# A minibinder against outer dynein arm-docking complex subunit 4

The target was outer dynein arm-docking complex subunit 4 from Aculeata, possibly a single domain of the protein. Its binding site was largely helical, with hydrophobic side chains lying among charged ones.

Target sequence: MGTRDIKQSLKMKQKQDRNLQLPEDTEPTAMLALGLREMRIGDVMVAMNCINKALDLEPNDRNALIARSKCNLLLGESQKALQDAENALQHKMRNANMAEAIYCKAEALYYLGDYEMSLVYYYRGMRIRPEYGQFRLGVQKAKDAIKNMLHKESDNMYRT

Starting binder, 81 residues: MKIPAAAILLYVFSYNEEQQKEFEKIAKKSTKKNSDFKKLFNEIEDKHKKARKEAERGNEAPLLAVKEEAADKFEEILEKQ

The two are predicted to dock like this:
């Protein structure tokens, strides 16, 4: 085994340990901040690890619940994203955080096919943050999905 | 069955008079089988018509209130499932 093999082994350990370099008693806010950074970079699995560790320490941290809901949406885990958003909404929070949780809930409902409740939650978010085009676009896409369902029903599809 | 809920929501959130008339017909027809949604539609229809007249005069507040009431009552009905 040459010196290049030792350097490669140390480099691989450093990459794996990067996600484990934080002490287990790292402050939950620092863990969440790292998770949010990793999500922006696109490493959703590392982000999820950091956010889960923050939630292990503070299970009702609304910002961490919102962050995990976003991660679950990116992974296509819409039911889990819905649950995280609902848990965040169980406690009062500032309007900005509430709007983010409402958006995650509306998105999760949309991809679960519950377009009626998705419309309700996009509208509620639009009431809180009317300048955020994402809510207005969400209302429009939920309406279109409902109209598409109604057109399919009116076409008298045969059922078995 | 989601057809009564969909029709009521599209009625309340309709963009124009043509959509409003279309979804009013669907809501009346489809709520015959579901007393909870029939009650919701009856409570909302009169308020919505009055609120639209106020919105045409530039007062949006009644229309926003009707939309929120419909959303709240719709969610209550679905949670009883």
């Amino acid at each position: 085994m040459g010196t290049r093999d030792i350097k490669q082994s140390l480099k691989m350990k450093q990459k794996q340990d990067r996600n484990l370099q934080l002490p287990e008693d790292t402050e939950p806010t620092a863990m969440l901040a790292l998770g949010l950074r990793e999500m922006r970079i696109g490493d959703v699995m590392v982000a999820m690890n950091c956010i889960n560790k923050a939630l292990d320490l503070e299970p009702n941290d609304r910002n961490a619940l919102i962050a995990r809901s976003k991660c679950n949406l990116l992974l296509g885990e819409s039911q889990k994203a819905l649950q995280d958003a609902e848990n965040a909404l169980q406690h009062k929070m500032r309007n900005a955080n509430m709007a983010e949780a409402i958006y995650c809930k509306a998105e999760a409902l949309y991809y679960l096919g519950d377009y009626e409740m998705s419309l309700v939650y996009y509208y509620r978010g639009m009431r809180i943050r009317p300048e955020y085009g994402q809510f207005r676009l969400g209302v429009q896409k939920a309406k279109d999905a409902i109209k598409n369902m109604l057109h399919k029903e009116s076409d008298n599809m045969y059922r078995t | 069955m989601k057809i009564p809920a969909a029709a009521i929501l599209l009625y309340v959130f309709s963009y124009n008079e043509e959509q409003q008339k279309e979804f009013e017909k669907i809501a009346k027809k489809s709520t015959k089988k579901n007393s909870d949604f029939k009650k919701l539609f009856n409570e909302i229809e009169d308020k919505h018509k009055k609120a639209r007249k106020e919105a045409e005069r530039g007062n949006e507040a009644p229309l926003l209130a009707v939309k929120e009431e419909a959303a709240d009552k719709f969610e209550e009905i679905l949670e009883k499932q």

Binder helix 4 lay along the target's Met117, Val120, Tyr121, Tyr123, Arg124 and Arg127, while helices 1 and 2 covered its Lys143, Ile146, Lys147 and Leu150. Residues numbered above 81 always belong to the target, and the others named here to the binder.

All structures and effects on binding were computed predictions, not measurements. Each mutant was compared with the parent, meaning the best design up to that point.

## Helix 1, its adjoining loop and position 68

Y15R/E68W ranked far worse than the starting design. Binder Tyr15, in the loop, had rested against target Lys143, and Glu68 in helix 4 had formed a salt bridge with Arg127. The mutant could not be placed reliably. Either a positive charge beside the lysine or the loss of the acid could have been responsible.

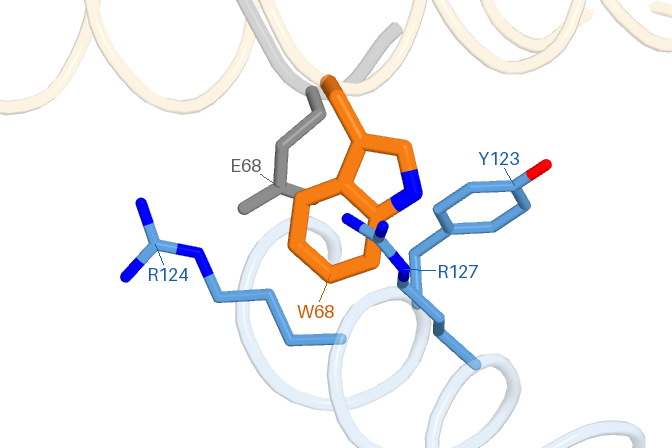
E68W near target Tyr123, Arg124 and Arg127, with the old side chain in gray, the new one in orange and target residues in blue. Each close-up shows one of several predicted models, with close polar atoms joined by dashes; the description keeps to bonds found in a majority of the models.

A6G was favored by the calculation and became the parent. Ala6 in helix 1 had packed against target Glu116 and Leu150, whereas glycine only grazed Glu116 and Ile146. Glycine usually destabilizes a helix, and lighter contact does not itself explain the gain. Perhaps removing the methyl group let the helix settle more comfortably.

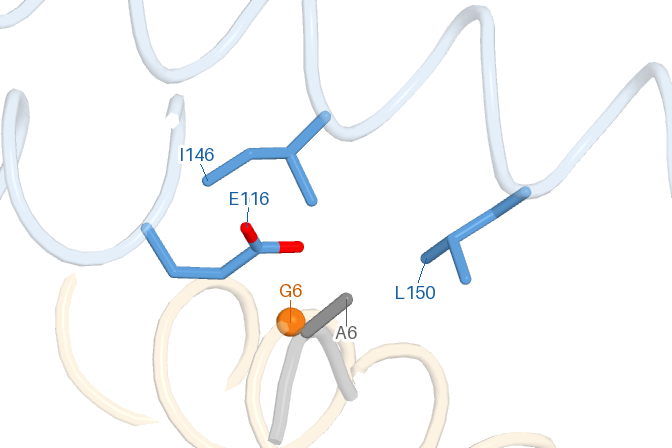
A6G with target Glu116, Ile146 and Leu150.

With F13D/E68T, the modelled interface deteriorated sharply. Binder Phe13 had lain against target Tyr123 and Lys143, its backbone hydrogen-bonded to the lysine, while Glu68 had paired with Arg127. No dependable complex emerged. Putting a charge in place of an aromatic ring and removing a salt bridge were both plausible costs, but their effects could not be separated.

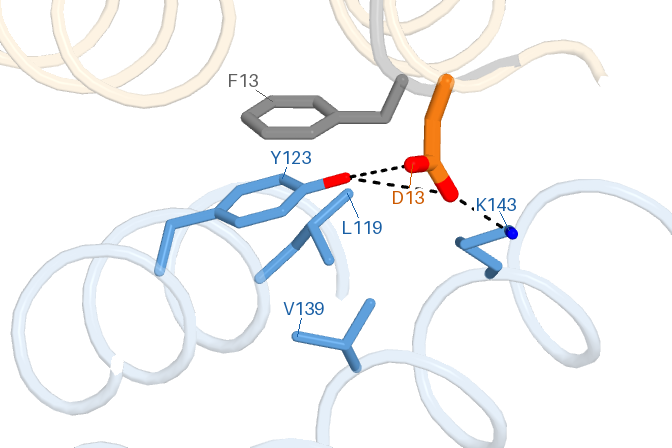
F13D among target Leu119, Tyr123, Val139 and Lys143.

## Position 75 and helix 1

E75D was predicted to be severely damaging. Glu75 in helix 4 had packed against target Met117 and Tyr121, hydrogen-bonded to that tyrosine and formed a salt bridge with Arg124. The mutant's placement was uncertain. Aspartate keeps the charge but is one methylene shorter, which suggested that reach mattered here.

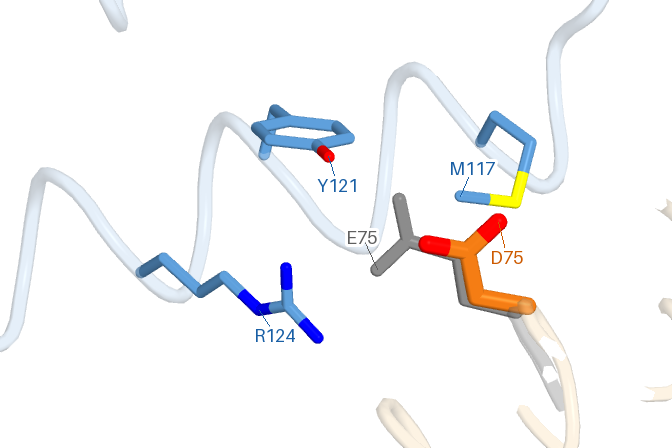
E75D beside target Met117, Tyr121 and Arg124.

The calculation strongly disfavored K2H/E75L. In the parent, Lys2 had paired with target Asp114 and leaned on Glu116. The mutant gave no trustworthy pose, but chemistry suggested a loss at each position: histidine is mostly uncharged at neutral pH, and leucine cannot reproduce the polar bonds of Glu75.

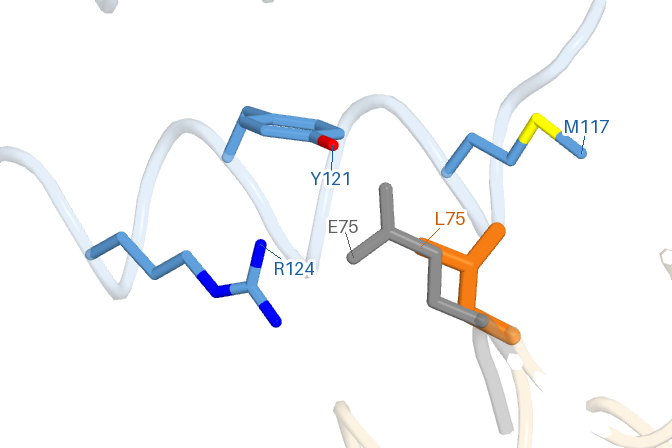
E75L with target Met117, Tyr121 and Arg124.

L10Y/E75F ranked much worse. Binder Leu10 had nestled among target Lys143, Ile146, Lys147 and Leu150. Tyrosine brought bulk and a hydroxyl to that position, while phenylalanine removed the acid facing Arg124. Either might have disturbed the fit, and the new contacts could not be established.

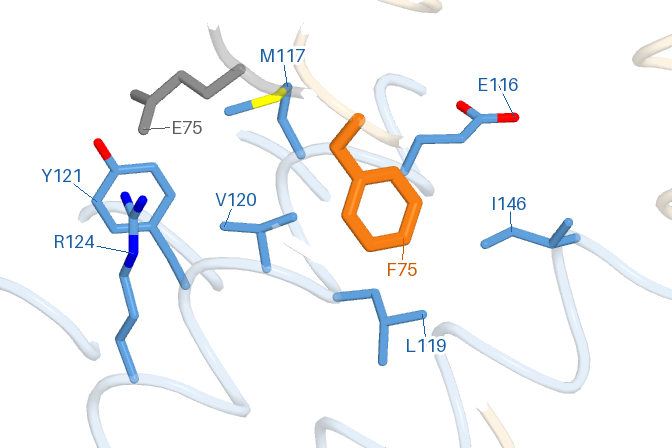
E75F, with the mutant laid onto the parent's pose, near target Met117, Val120, Tyr121 and Arg124.

## Around target Leu150

S30K improved the modelled interface and was carried forward with A6G. Ser30 in helix 2 had made no consistent contact, but lysine reached target Leu150 and formed a salt bridge with Glu153. Its long hydrocarbon stem and charged tip probably suited a spot where a hydrophobic residue adjoined an acid.

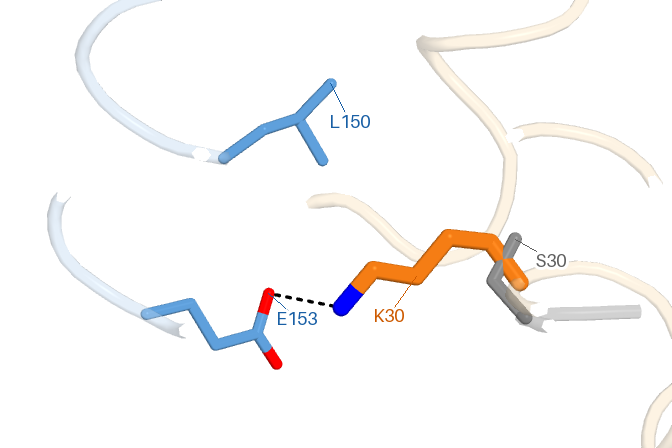
S30K with target Leu150 and Glu153.

A7L was heavily disfavored. Ala7 in helix 1 had only brushed target Leu150, and with leucine the binder found no convincing position. A light contact need not mean spare room, and the larger side chain may have crowded the interface or the binder's own helices.

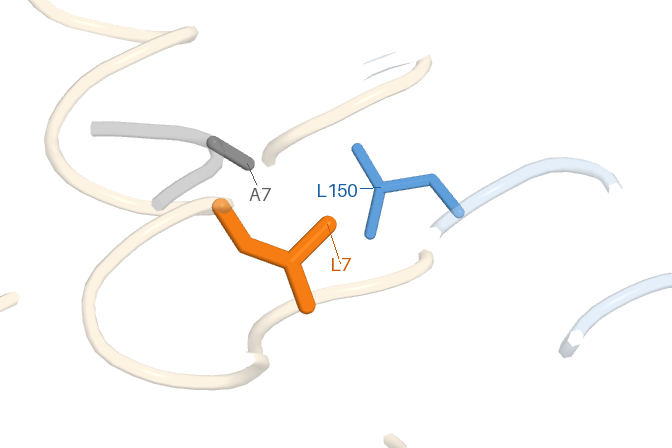
A7L beside target Leu150.

## Helix 4 and the target's arginines

E75F, on its own, ranked far below the parent. The binder shifted, and Phe75 met target Leu119, Lys143, Ile146 and Lys147 in place of Met117, Tyr121 and Arg124. Binder Gly6 gained a backbone hydrogen bond to Glu116, but Leu9 left Glu116, Lys30 left Leu150, and Glu68 lost its salt bridge to Arg127. Glu75 therefore seemed to help hold the whole binder in register.

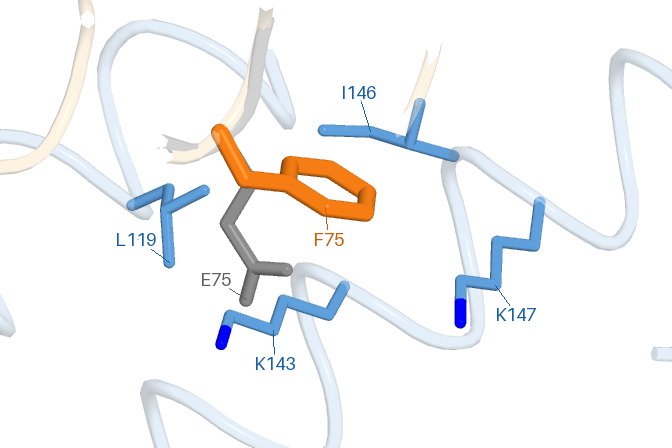
E75F, with the parent laid onto the new pose, near target Leu119, Lys143, Ile146 and Lys147.

For E75W, the predicted damage was large. No reliable arrangement replaced the glutamate's contacts with target Met117, Tyr121 and Arg124. Tryptophan offers ample surface for packing, but that apparently could not substitute for a well-placed carboxylate.

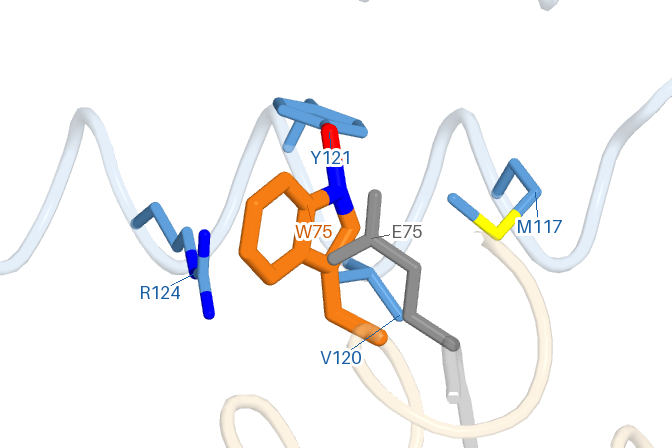
E75W among target Met117, Val120, Tyr121 and Arg124.

E68D was predicted to be advantageous and joined the parent. Aspartate kept the salt bridge to target Arg127 while adding packing and a hydrogen bond with Tyr123. Elsewhere, binder Lys2 gained packing and a salt bridge with Glu116, and Ile3 met Glu153, although Leu9 lost contact with Leu119 and Phe74 with Glu116. The same shortening that was disfavored at position 75 seemed to place the acid better here.

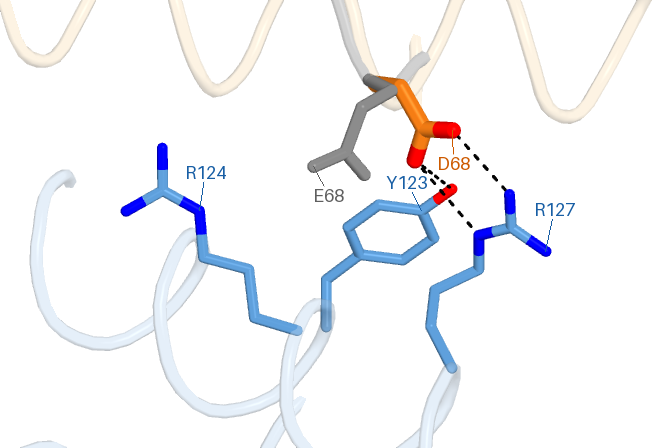
E68D beside target Tyr123, Arg124 and Arg127.

## Across the site, from target Lys143 to Met117

Y15E/F74T ranked better, and both replacements were kept. Binder Tyr15 had by then only skimmed target Lys143, whereas Glu15 formed a salt bridge with it. Phe74 had lightly touched Met117, and Thr74 made no lasting contact. Binder Leu9 gained packing against Leu119 and Val120, while the salt bridges from Lys2 to Glu116 and from Glu22 to Lys147 disappeared, as did the hydrogen bond from Gln19 to Lys143. The new charge pair was a plausible contributor, but neither replacement was tested alone.

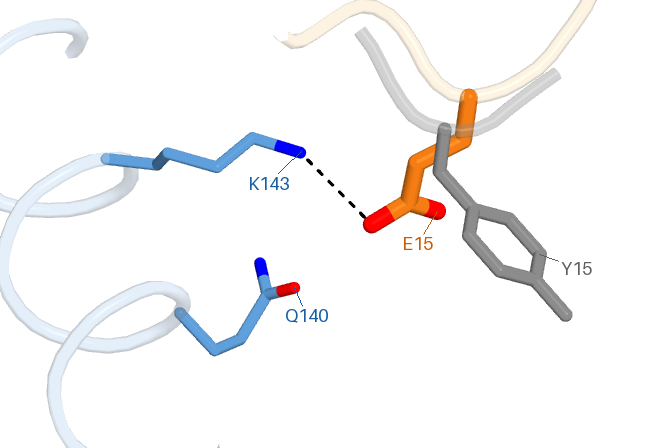
Y15E with target Gln140 and Lys143.

K2M/E75L was disfavored by the calculation. Met2 lost the lysine's salt bridge to target Asp114 and scarcely reached Glu116. Leu75 packed against Met117, Val120 and Tyr121, without the glutamate's bonds to Tyr121 and Arg124. Binder Ala5 gained contact with Glu116, and Leu78 parted from Met117. Hydrophobic contact apparently did not repay the combined loss of polar bonds.

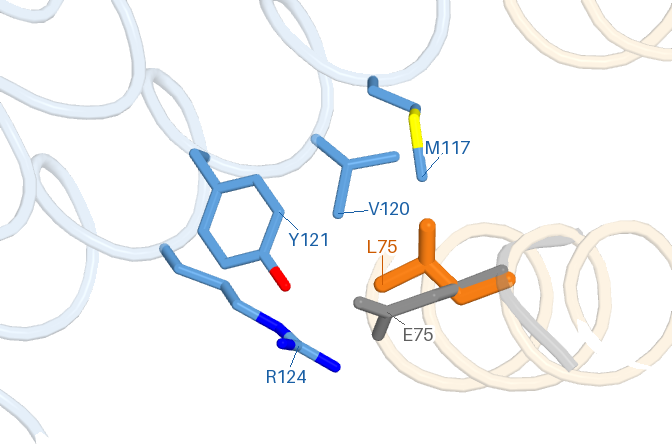
E75L among target Met117, Val120, Tyr121 and Arg124.

The modelled interface deteriorated greatly with D68V/A71Q. Val68 still touched target Arg127 but gave up the salt bridge and the contacts with Tyr123. Where Ala71 had simply rested on Val120, glutamine also hydrogen-bonded to its backbone and packed against Tyr123. Binder Leu64 lost its backbone hydrogen bond to Tyr123, while Lys30 regained contact with Leu150. The missing acid, the added bulk at position 71, or both may have outweighed the new contacts.

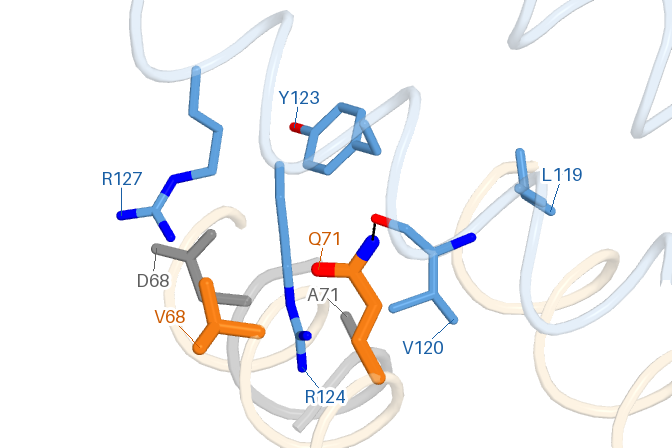
D68V/A71Q with target Leu119, Val120, Tyr123, Arg124 and Arg127.

L10F was predicted to be tolerated, ranking about level with the parent, which kept leucine. Phenylalanine covered the same target residues, Lys143, Ile146 and Lys147. Nearby, binder Phe23 traded Lys147 for Leu150, Lys30 packed against Glu153, and Leu9 lost Leu119. The isoleucine and the lysine stems seemed to accept either hydrophobic shape.

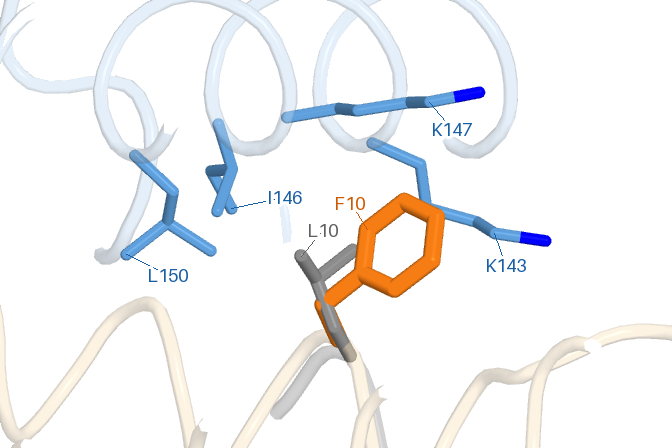
L10F among target Lys143, Ile146, Lys147 and Leu150.

## Along helix 4

E75F, repeated on the current parent, again ranked far worse. This time the ring lay against target Glu116, Met117 and Val120, and the bonds to Tyr121 and Arg124 were gone. Binder Leu9 also lost Leu119, and Leu78 lost Met117. The intervening replacements had evidently not made the glutamate dispensable.

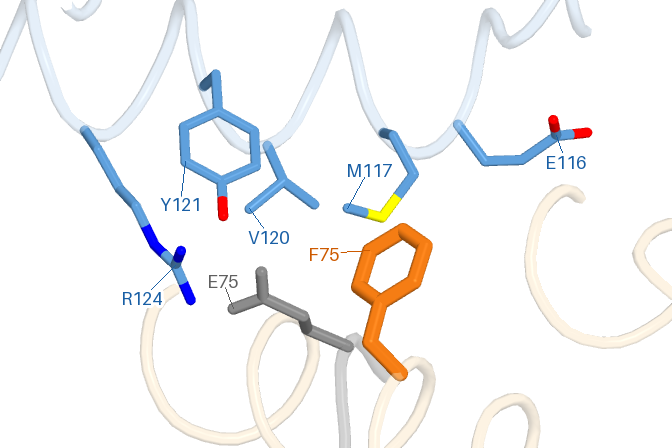
E75F with target Glu116, Met117, Val120, Tyr121 and Arg124.

L64M left the ranking essentially unchanged and was not adopted. Like leucine, methionine packed against target Arg127 and made a backbone hydrogen bond to Tyr123. A similarly sized hydrophobic side chain probably sufficed, since that bond came from the main chain.

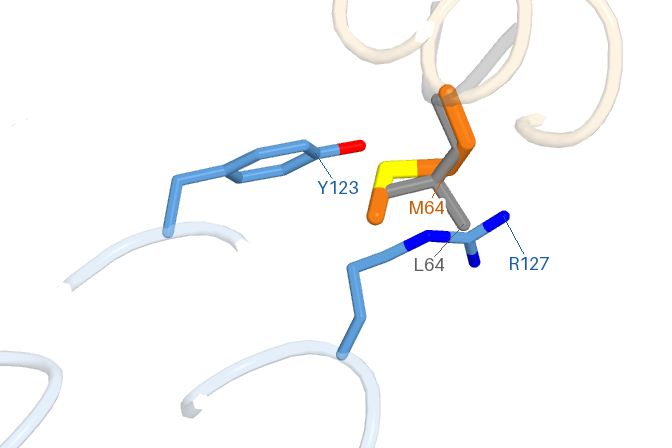
L64M beside target Tyr123 and Arg127.

## The interface as a whole

The best design carried A6G/Y15E/S30K/E68D/F74T. It ranked far better than the start, and its interface was predicted with confidence.

Final sequence: MKIPAGAILLYVFSENEEQQKEFEKIAKKKTKKNSDFKKLFNEIEDKHKKARKEAERGNEAPLLAVKDEAADKTEEILEKQ

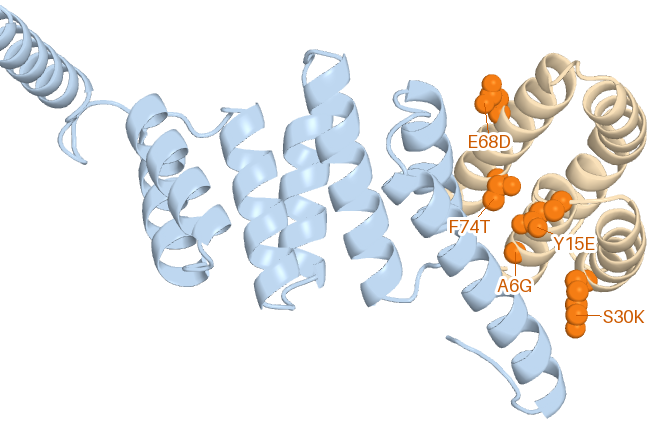
The whole final complex, with the target in pale blue, the binder in pale orange and side chains that differ from the start as orange spheres.

The predictions favored hydrophobic packing bordered by complementary charges. On binder helix 4, they preferred glutamate at position 75, reaching target Tyr121 and Arg124, and the shorter aspartate at 68, meeting Tyr123 and Arg127. Binder Asp72 also paired with Arg124, though it was never varied. Lysine at 30 was favored opposite Glu153, and the best design also set Glu15 against Lys143 and Lys2 against Asp114, although positions 2 and 15 were changed only alongside others.

Much of the packing came from binder Ile3, Leu9, Leu10, Phe13, Phe23, Ala71 and Leu78. Position 10 accepted leucine or phenylalanine, and position 64 leucine or methionine, while small residues ranked best at 6 and 7. The clearest things to avoid, by the calculation, were a shorter acid or a hydrophobic residue at 75 and leucine at 7. Losing the ring at 13, removing the acid at 68 and enlarging Ala71 were also suspect, on the weaker evidence of paired replacements.